# Nanobody variants against ribosomal protein mL49

The target is large ribosomal subunit protein mL49 from Agaricomycetes, or possibly one domain of it.

Target sequence: MASPTTASIQPLKQLPYLIRRNANSNLPVYTDIRNAGTRHLLNVRNVEGDIDALARDISSSLFPANTSEATKMRIHTIRSRHLVIQGGRWKNEVMDWLQKRGF

Starting nanobody (VHH), numbered sequentially along the chain: QLQLQESGPGLVKPSETLSLTCTVSGGSVSNYNYFWGWIRQPPGKGLEWIGHIFYGGGPIYNPSLENRVTISVDTSKNQFSLKLSSVTAADTAVYYCARNNVYRRDDYHRGQGTLVTVSS

Here is the predicted structure of the unmutated complex.
Amino acid sequence: MASPTTASIQPLKQLPYLIRRNANSNLPVYTDIRNAGTRHLLNVRNVEGDIDALARDISSSLFPANTSEATKMRIHTIRSRHLVIQGGRWKNEVMDWLQKRGF
Amino acid sequence: QLQLQESGPGLVKPSETLSLTCTVSGGSVSNYNYFWGWIRQPPGKGLEWIGHIFYGGGPIYNPSLENRVTISVDTSKNQFSLKLSSVTAADTAVYYCARNNVYRRDDYHRGQGTLVTVSS
């Protein structure tokens, strides 16, 4: 029987950060549109733990290296609780990325 | 200010291990804000990402190479390295080491590159 799961992610390892779902059981990933519609910010809110480790993991693995998406990505953090991603309209990609890591 | 210098043999025999070192000056391999990586460009082809690593974390490798590649960091010498095992002529390329900013992926620095030829 072929392996039906994505166990290669090593789900038993503890991550140094946690993203809790909101009251509606959705991941707290929100689009914030600025500058009259020309600047799209993607917020991952209420990150617990080591938010810089989250930033490194997203920066490293959200997109394959040397893609235009990976090279355009910018990340900053707010009060060590909110992670903001710029460079594209990537809500679905970030949601999928988080879900694959068990959030 | 930042300088990245590749070093290692320019000729490697088939089936052997390609081994390169990147010496970092004007910065520190222990800086958590940066990835330290390797890319290559085979003759007449585009750039191919090999992998990268950050201090305190595990490496991330190109899936097409991951069973043959090892990237490691030596903080005492401020260096990071590439080992690529079981090489063939297809591994002939200019190899570059690179630093990329975790937070600003367009903040990217690459060494001058070193040609590695795989030949009998």

Every structure and binding outcome below is a computational prediction, and none comes from measurement.

1. The double substitution F35W/R104W is predicted to destabilize the complex severely relative to the starting design. Originally, F35 in the binder's CDR1 rests against target S59 and S60, while R104 in CDR3 lies against target R74 despite their like charges. With both tryptophans, the binder cannot be placed reliably. Any relief of charge repulsion may be outweighed by the bulky indole rings, although the two effects cannot be separated. The starting design remains the current lead.

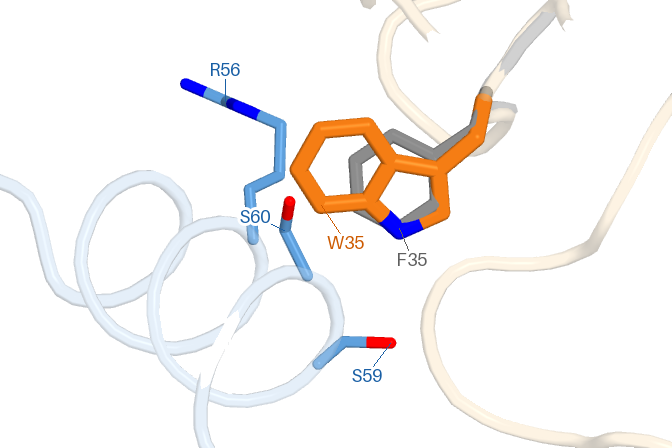
F35W overlaid on the starting pose near target R56, S59 and S60, with the old side chain gray, the new one orange and target residues blue. Here and below, any dashes link polar atoms that lie close in one sampled model; some don't hold up in repeat predictions, and the text doesn't count them.

2. F54K/R105M underperforms the current lead in silico by a wide margin. In the lead, CDR2 residue F54 packs against target R56. CDR3 residue R105 hydrogen-bonds to the backbone of target S59, contacts A70, T71 and M73, and forms a main-chain hydrogen bond with M73. The variant has no dependable binding mode. Lysine would bring a positive charge near target R56, and methionine lacks arginine's hydrogen-bond donors, so either could be responsible.

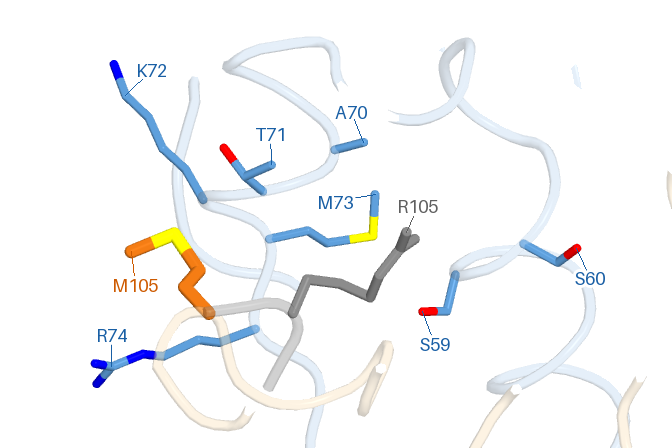
R105M overlaid on the lead's pose, with target S59, S60 and A70 through R74.

3. Y32Q/D106E is predicted to strengthen binding. In CDR1, Y32 only grazes target R56, whereas the flexible Q32 packs against it. In CDR3, the longer E106 keeps the salt bridge to target R74 but loses the main-chain hydrogen bond that D106 makes with target T71. The added packing may outweigh that loss, but neither substitution is tested alone. This design becomes the current lead.

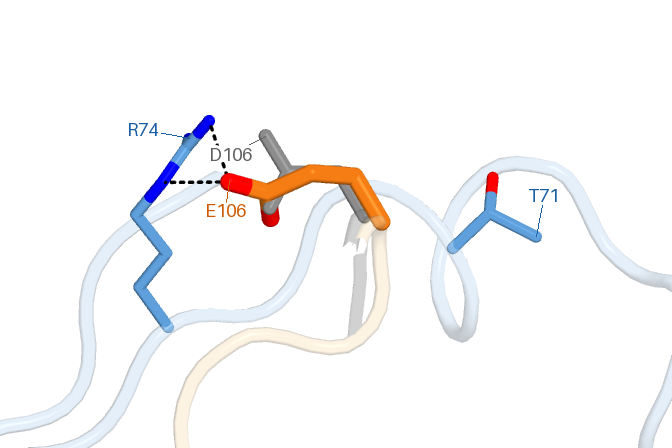
D106E beside target T71 and R74.

4. On its own, R105V is predicted to be strongly deleterious. The binder's arginine reaches the backbone of target S59 and lies along A70, T71 and M73; with valine, no trustworthy complex emerges. A short, branched, nonpolar side chain probably can neither span this surface nor replace the side-chain hydrogen bond. Because nothing else changes, the loss belongs to position 105, and the lead keeps its arginine.

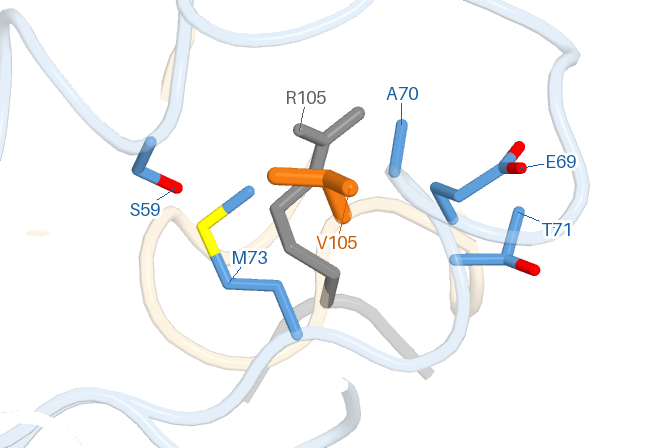
R105V superimposed on the lead's pose, with target S59, E69, A70, T71 and M73.

5. By the score, F35Y/F54L is far inferior to the current lead. The binder's two phenylalanines cover a target helix, F35 at S59 and S60 and F54 at R56, and the variant's placement is uncertain without them. Tyrosine adds a hydroxyl that may not fit against the helix, while leucine gives up a flat ring suited to lying against arginine. Both look conservative, but at least one is poorly tolerated here.

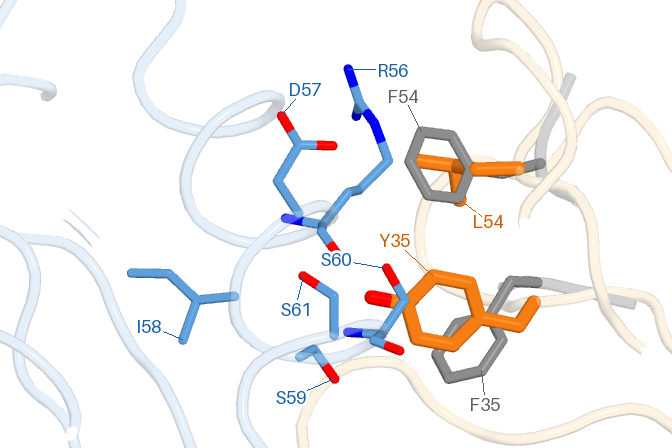
F35Y/F54L overlaid on the lead's pose, with target R56 through S61.

6. Combining F35Y with R105G is predicted to weaken binding greatly. The lead's contacts, from F35 to target S59 and S60 and from R105 to target S59, A70, T71 and M73, give way to an unresolved interface. Glycine removes the whole side chain and probably loosens CDR3. Given the result for R105V, that could suffice, so this design says little about tyrosine at binder position 35.

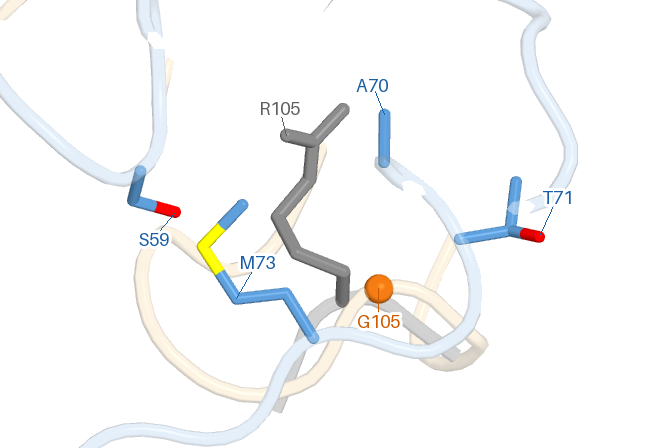
R105G placed on the lead's pose, with target S59, A70, T71 and M73.

7. E106G underperforms the current lead in silico. Glycine forfeits the salt bridge to target R74, although its backbone hydrogen-bonds with that of target T71. Elsewhere, binder F35 and R104 gain packing against target R56 and R74, respectively, and binder H52 trades its hydrogen bond to the backbone of target S60 for another to the same residue. Binder V102 loses contact with target A55, as does R105 with target T71. The gains apparently do not make up for the missing charge pair and lost packing, and the lead is unchanged.

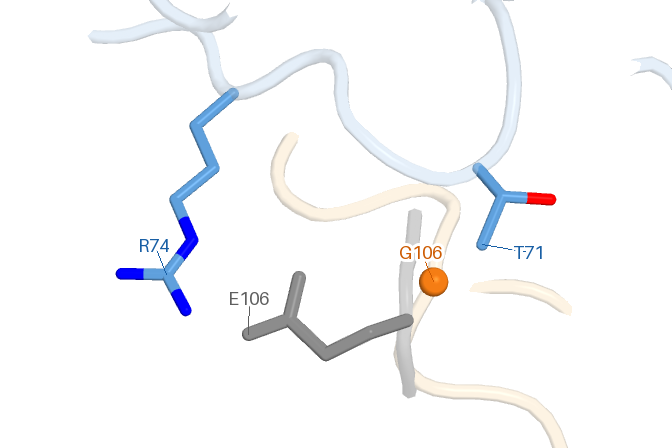
E106G beside target T71 and R74.

8. H52L/V102G is predicted to destabilize the complex sharply. In the lead, CDR2 residue H52 touches target S60 and hydrogen-bonds to its backbone. CDR3 residue V102 sits against target A55 and R56, with its own backbone bonded to target S59. No reliable arrangement is found for the variant. Leucine cannot form histidine's polar contact and glycine removes valine's nonpolar surface, so both may contribute.

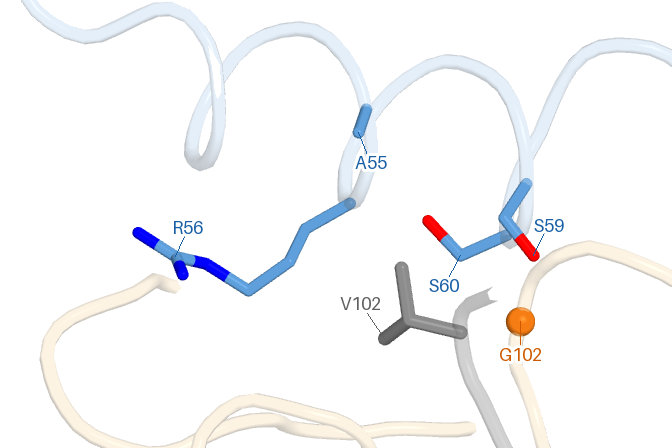
V102G overlaid on the lead's pose, with target A55, R56, S59 and S60.

9. The pair F54T/R105Q is far inferior by the score. It alters both the binder's ring against target R56 and the arginine that bridges target S59, A70, T71 and M73, and the modelled binder has no well-defined position. Threonine offers much less packing surface than phenylalanine. Glutamine can donate hydrogen bonds but is shorter than arginine and uncharged. Either shortfall could explain the result.

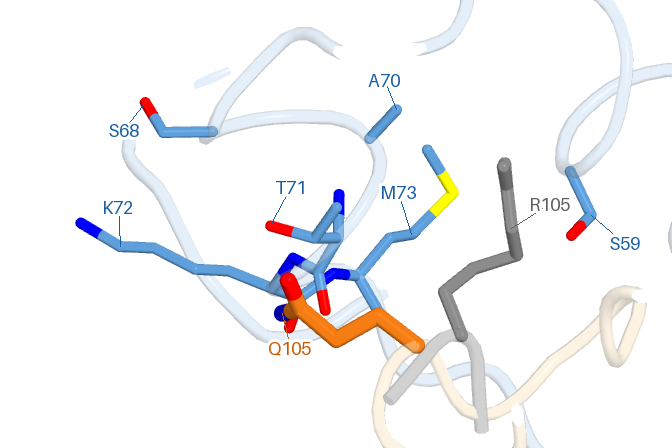
R105Q superimposed on the lead's pose, with target S59, S68 and A70 through M73.

10. V102P/R105P is predicted to be highly deleterious. Both binder positions use their main chain in the lead, V102 to hydrogen-bond with target S59 and R105 with the backbone of target M73. Proline has no amide hydrogen and restricts the backbone, so it may disrupt these bonds or the shape of CDR3. The variant's geometry is too uncertain to confirm this, and losing the arginine side chain could be enough by itself.

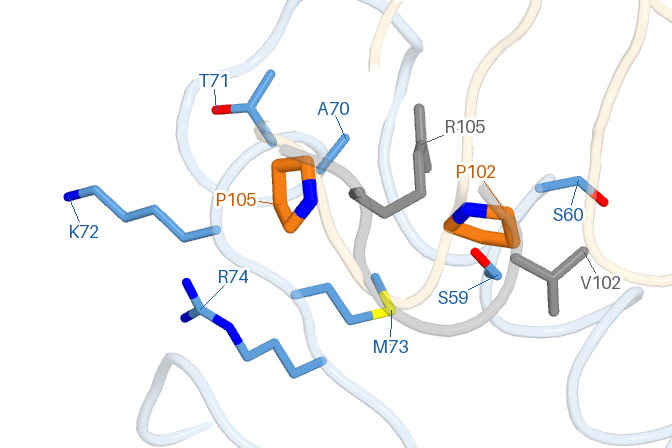
V102P/R105P placed on the lead's pose, with target S59, S60 and A70 through R74.

11. I60Y/E106D outperforms the current lead in silico. In CDR2, binder I60 simply packs against target S60; Y60 keeps that contact and adds a hydrogen bond to target D57, whose carboxylate suits a phenolic hydroxyl. Returning to D106 restores the main-chain bond with target T71 and preserves the salt bridge to R74. Binder F35 and R104 gain packing against target R56 and R74, respectively, and binder H52 again switches its hydrogen bond at target S60. Binder Q32 loses its packing with target R56, and V102 with target A55. Either substitution may supply the benefit, and both pass into the new lead.

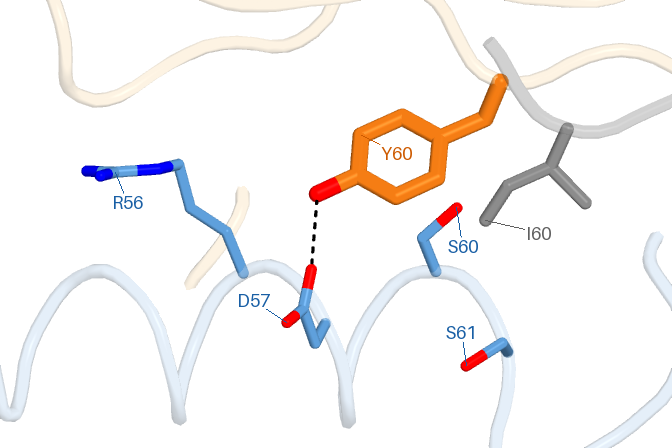
I60Y beside target R56, D57, S60 and S61.

12. Y60V is predicted to weaken binding substantially. Valine makes no hydrogen bond to target D57 and only brushes target S60. Binder R105 also loses packing and a hydrogen bond at target S59 while gaining contact with A70, and binder D106 loses its main-chain bond with target T71. The tyrosine's reach and hydroxyl therefore appear to matter, perhaps also by steadying CDR3 against the target. The lead retains Y60.

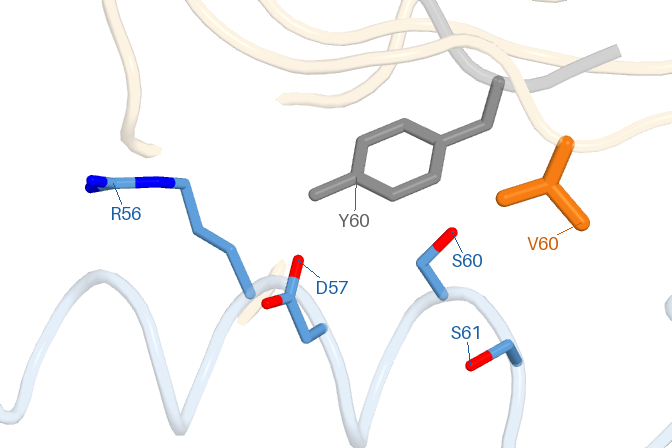
Y60V beside target R56, D57, S60 and S61.

13. The single substitution V102I is predicted to stabilize the complex. Like valine, the binder's isoleucine rests against target R56 and hydrogen-bonds through its backbone to target S59. The contacts are unchanged and so do not explain the gain, although the extra carbon may fill the space beside the helix more fully. This design becomes the current lead.

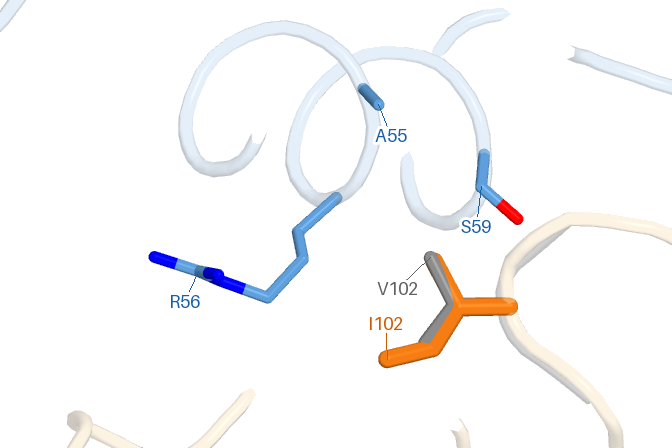
V102I beside target A55, R56 and S59.

14. In silico, F35R/Y60T underperforms the current lead heavily. Binder F35 lies against target R56, S59 and S60, while binder Y60 contacts target D57 and S60 and hydrogen-bonds to D57. The variant yields no credible docked structure. Arginine would put a like charge near target R56, and threonine is probably too short to reach D57. Since Y60V alone is already very costly, the share due to F35R is unknown.

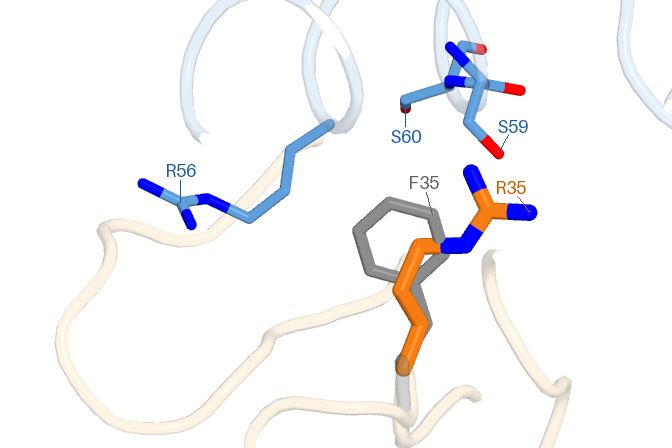
F35R overlaid on the lead's pose, with target R56, S59 and S60.

15. F54L/R105K is predicted to be severely deleterious. In the lead, F54 covers target R56, and R105 hydrogen-bonds with target S59, lies against S59 and T71, and pairs with the M73 backbone. The variant cannot be positioned with confidence. Lysine keeps the charge but lacks the flat guanidinium group and its spread of donors. However, F54L also appears in design 5, so the loss cannot be assigned to lysine alone.

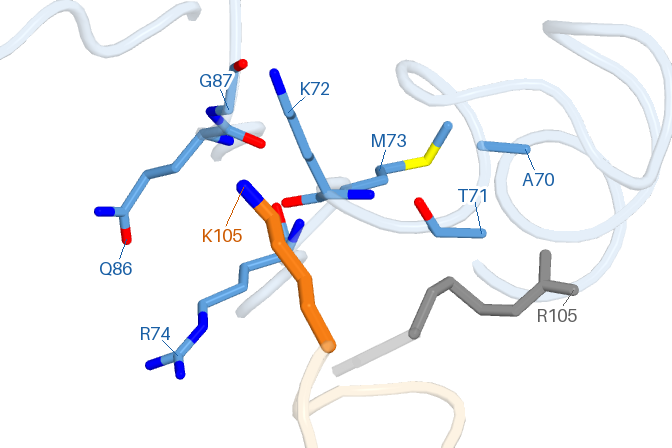
R105K superimposed on the lead's pose, with target A70 through R74, Q86 and G87.

16. The reversion Y60I is far inferior to the current lead by the score. It removes the binder's ring from target D57 and S60, along with the hydroxyl that bonds to D57, and leaves no reliable binding mode. Together with Y60V, this supports a specific role for tyrosine. Earlier leads do form a modelled complex with I60, however, and the contacts do not explain why the penalty is so large here. The lead is unchanged.

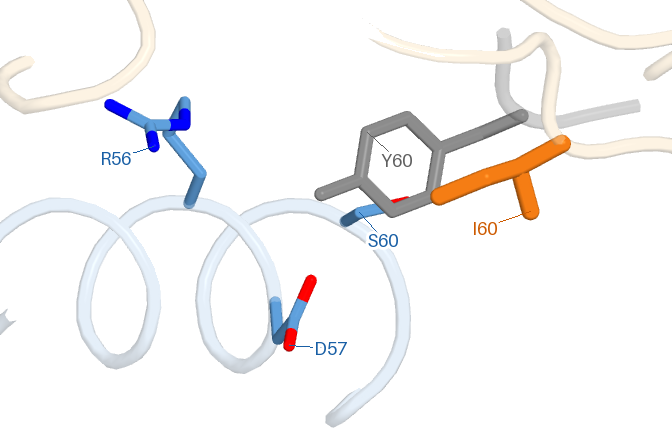
Y60I placed on the lead's pose, with target R56, D57 and S60.

The best of the series is design 13, which differs from the start by Y32Q/I60Y/V102I. It far outperforms the starting design in silico, and its interface is predicted with confidence.

Final sequence: QLQLQESGPGLVKPSETLSLTCTVSGGSVSNQNYFWGWIRQPPGKGLEWIGHIFYGGGPYYNPSLENRVTISVDTSKNQFSLKLSSVTAADTAVYYCARNNIYRRDDYHRGQGTLVTVSS

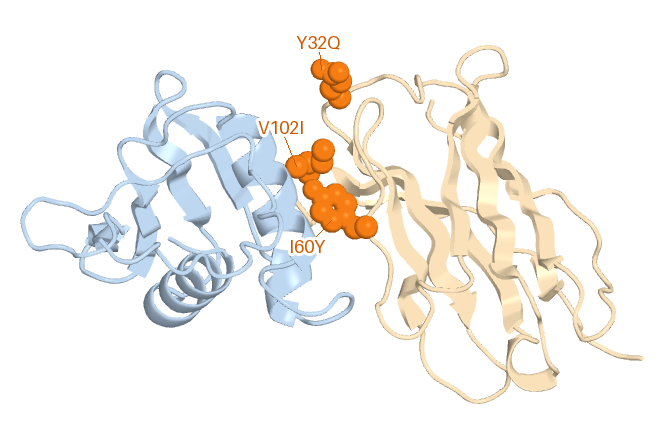
The whole final complex, with the target pale blue, the binder pale orange and the side chains of Y32Q/I60Y/V102I as orange spheres.

The predictions favor a binder that covers the target's helical face from D52 to S60 with aromatic and branched nonpolar side chains. Tyrosine at binder position 60, which reaches target D57, is preferred over valine or isoleucine, and isoleucine is preferred over valine at binder position 102. Binder F35, H52 and F54 complete this patch against target R56, S59 and S60. Every design that alters them fares much worse, though always with a second substitution present. The separate value of binder Q32 is unresolved.

Along target T71 to I75, the predictions favor a CDR3 that combines main-chain hydrogen bonds with charged side chains. Binder R105 links this stretch to target S59, and an acidic residue at binder position 106, aspartate in the best design, pairs with target R74. Binder Y103, which bonds to target D52 and the I75 backbone, and framework W49, which touches target A65, are never varied, so their importance rests on contacts alone.

The changes most clearly disfavored are shortening binder Y60 or R105 and replacing the acid at 106 with glycine. Paired substitutions also suggest, less firmly, avoiding proline or glycine at the CDR3 contacts, extra bulk at binder positions 35 and 104, and new positive charge near target R56.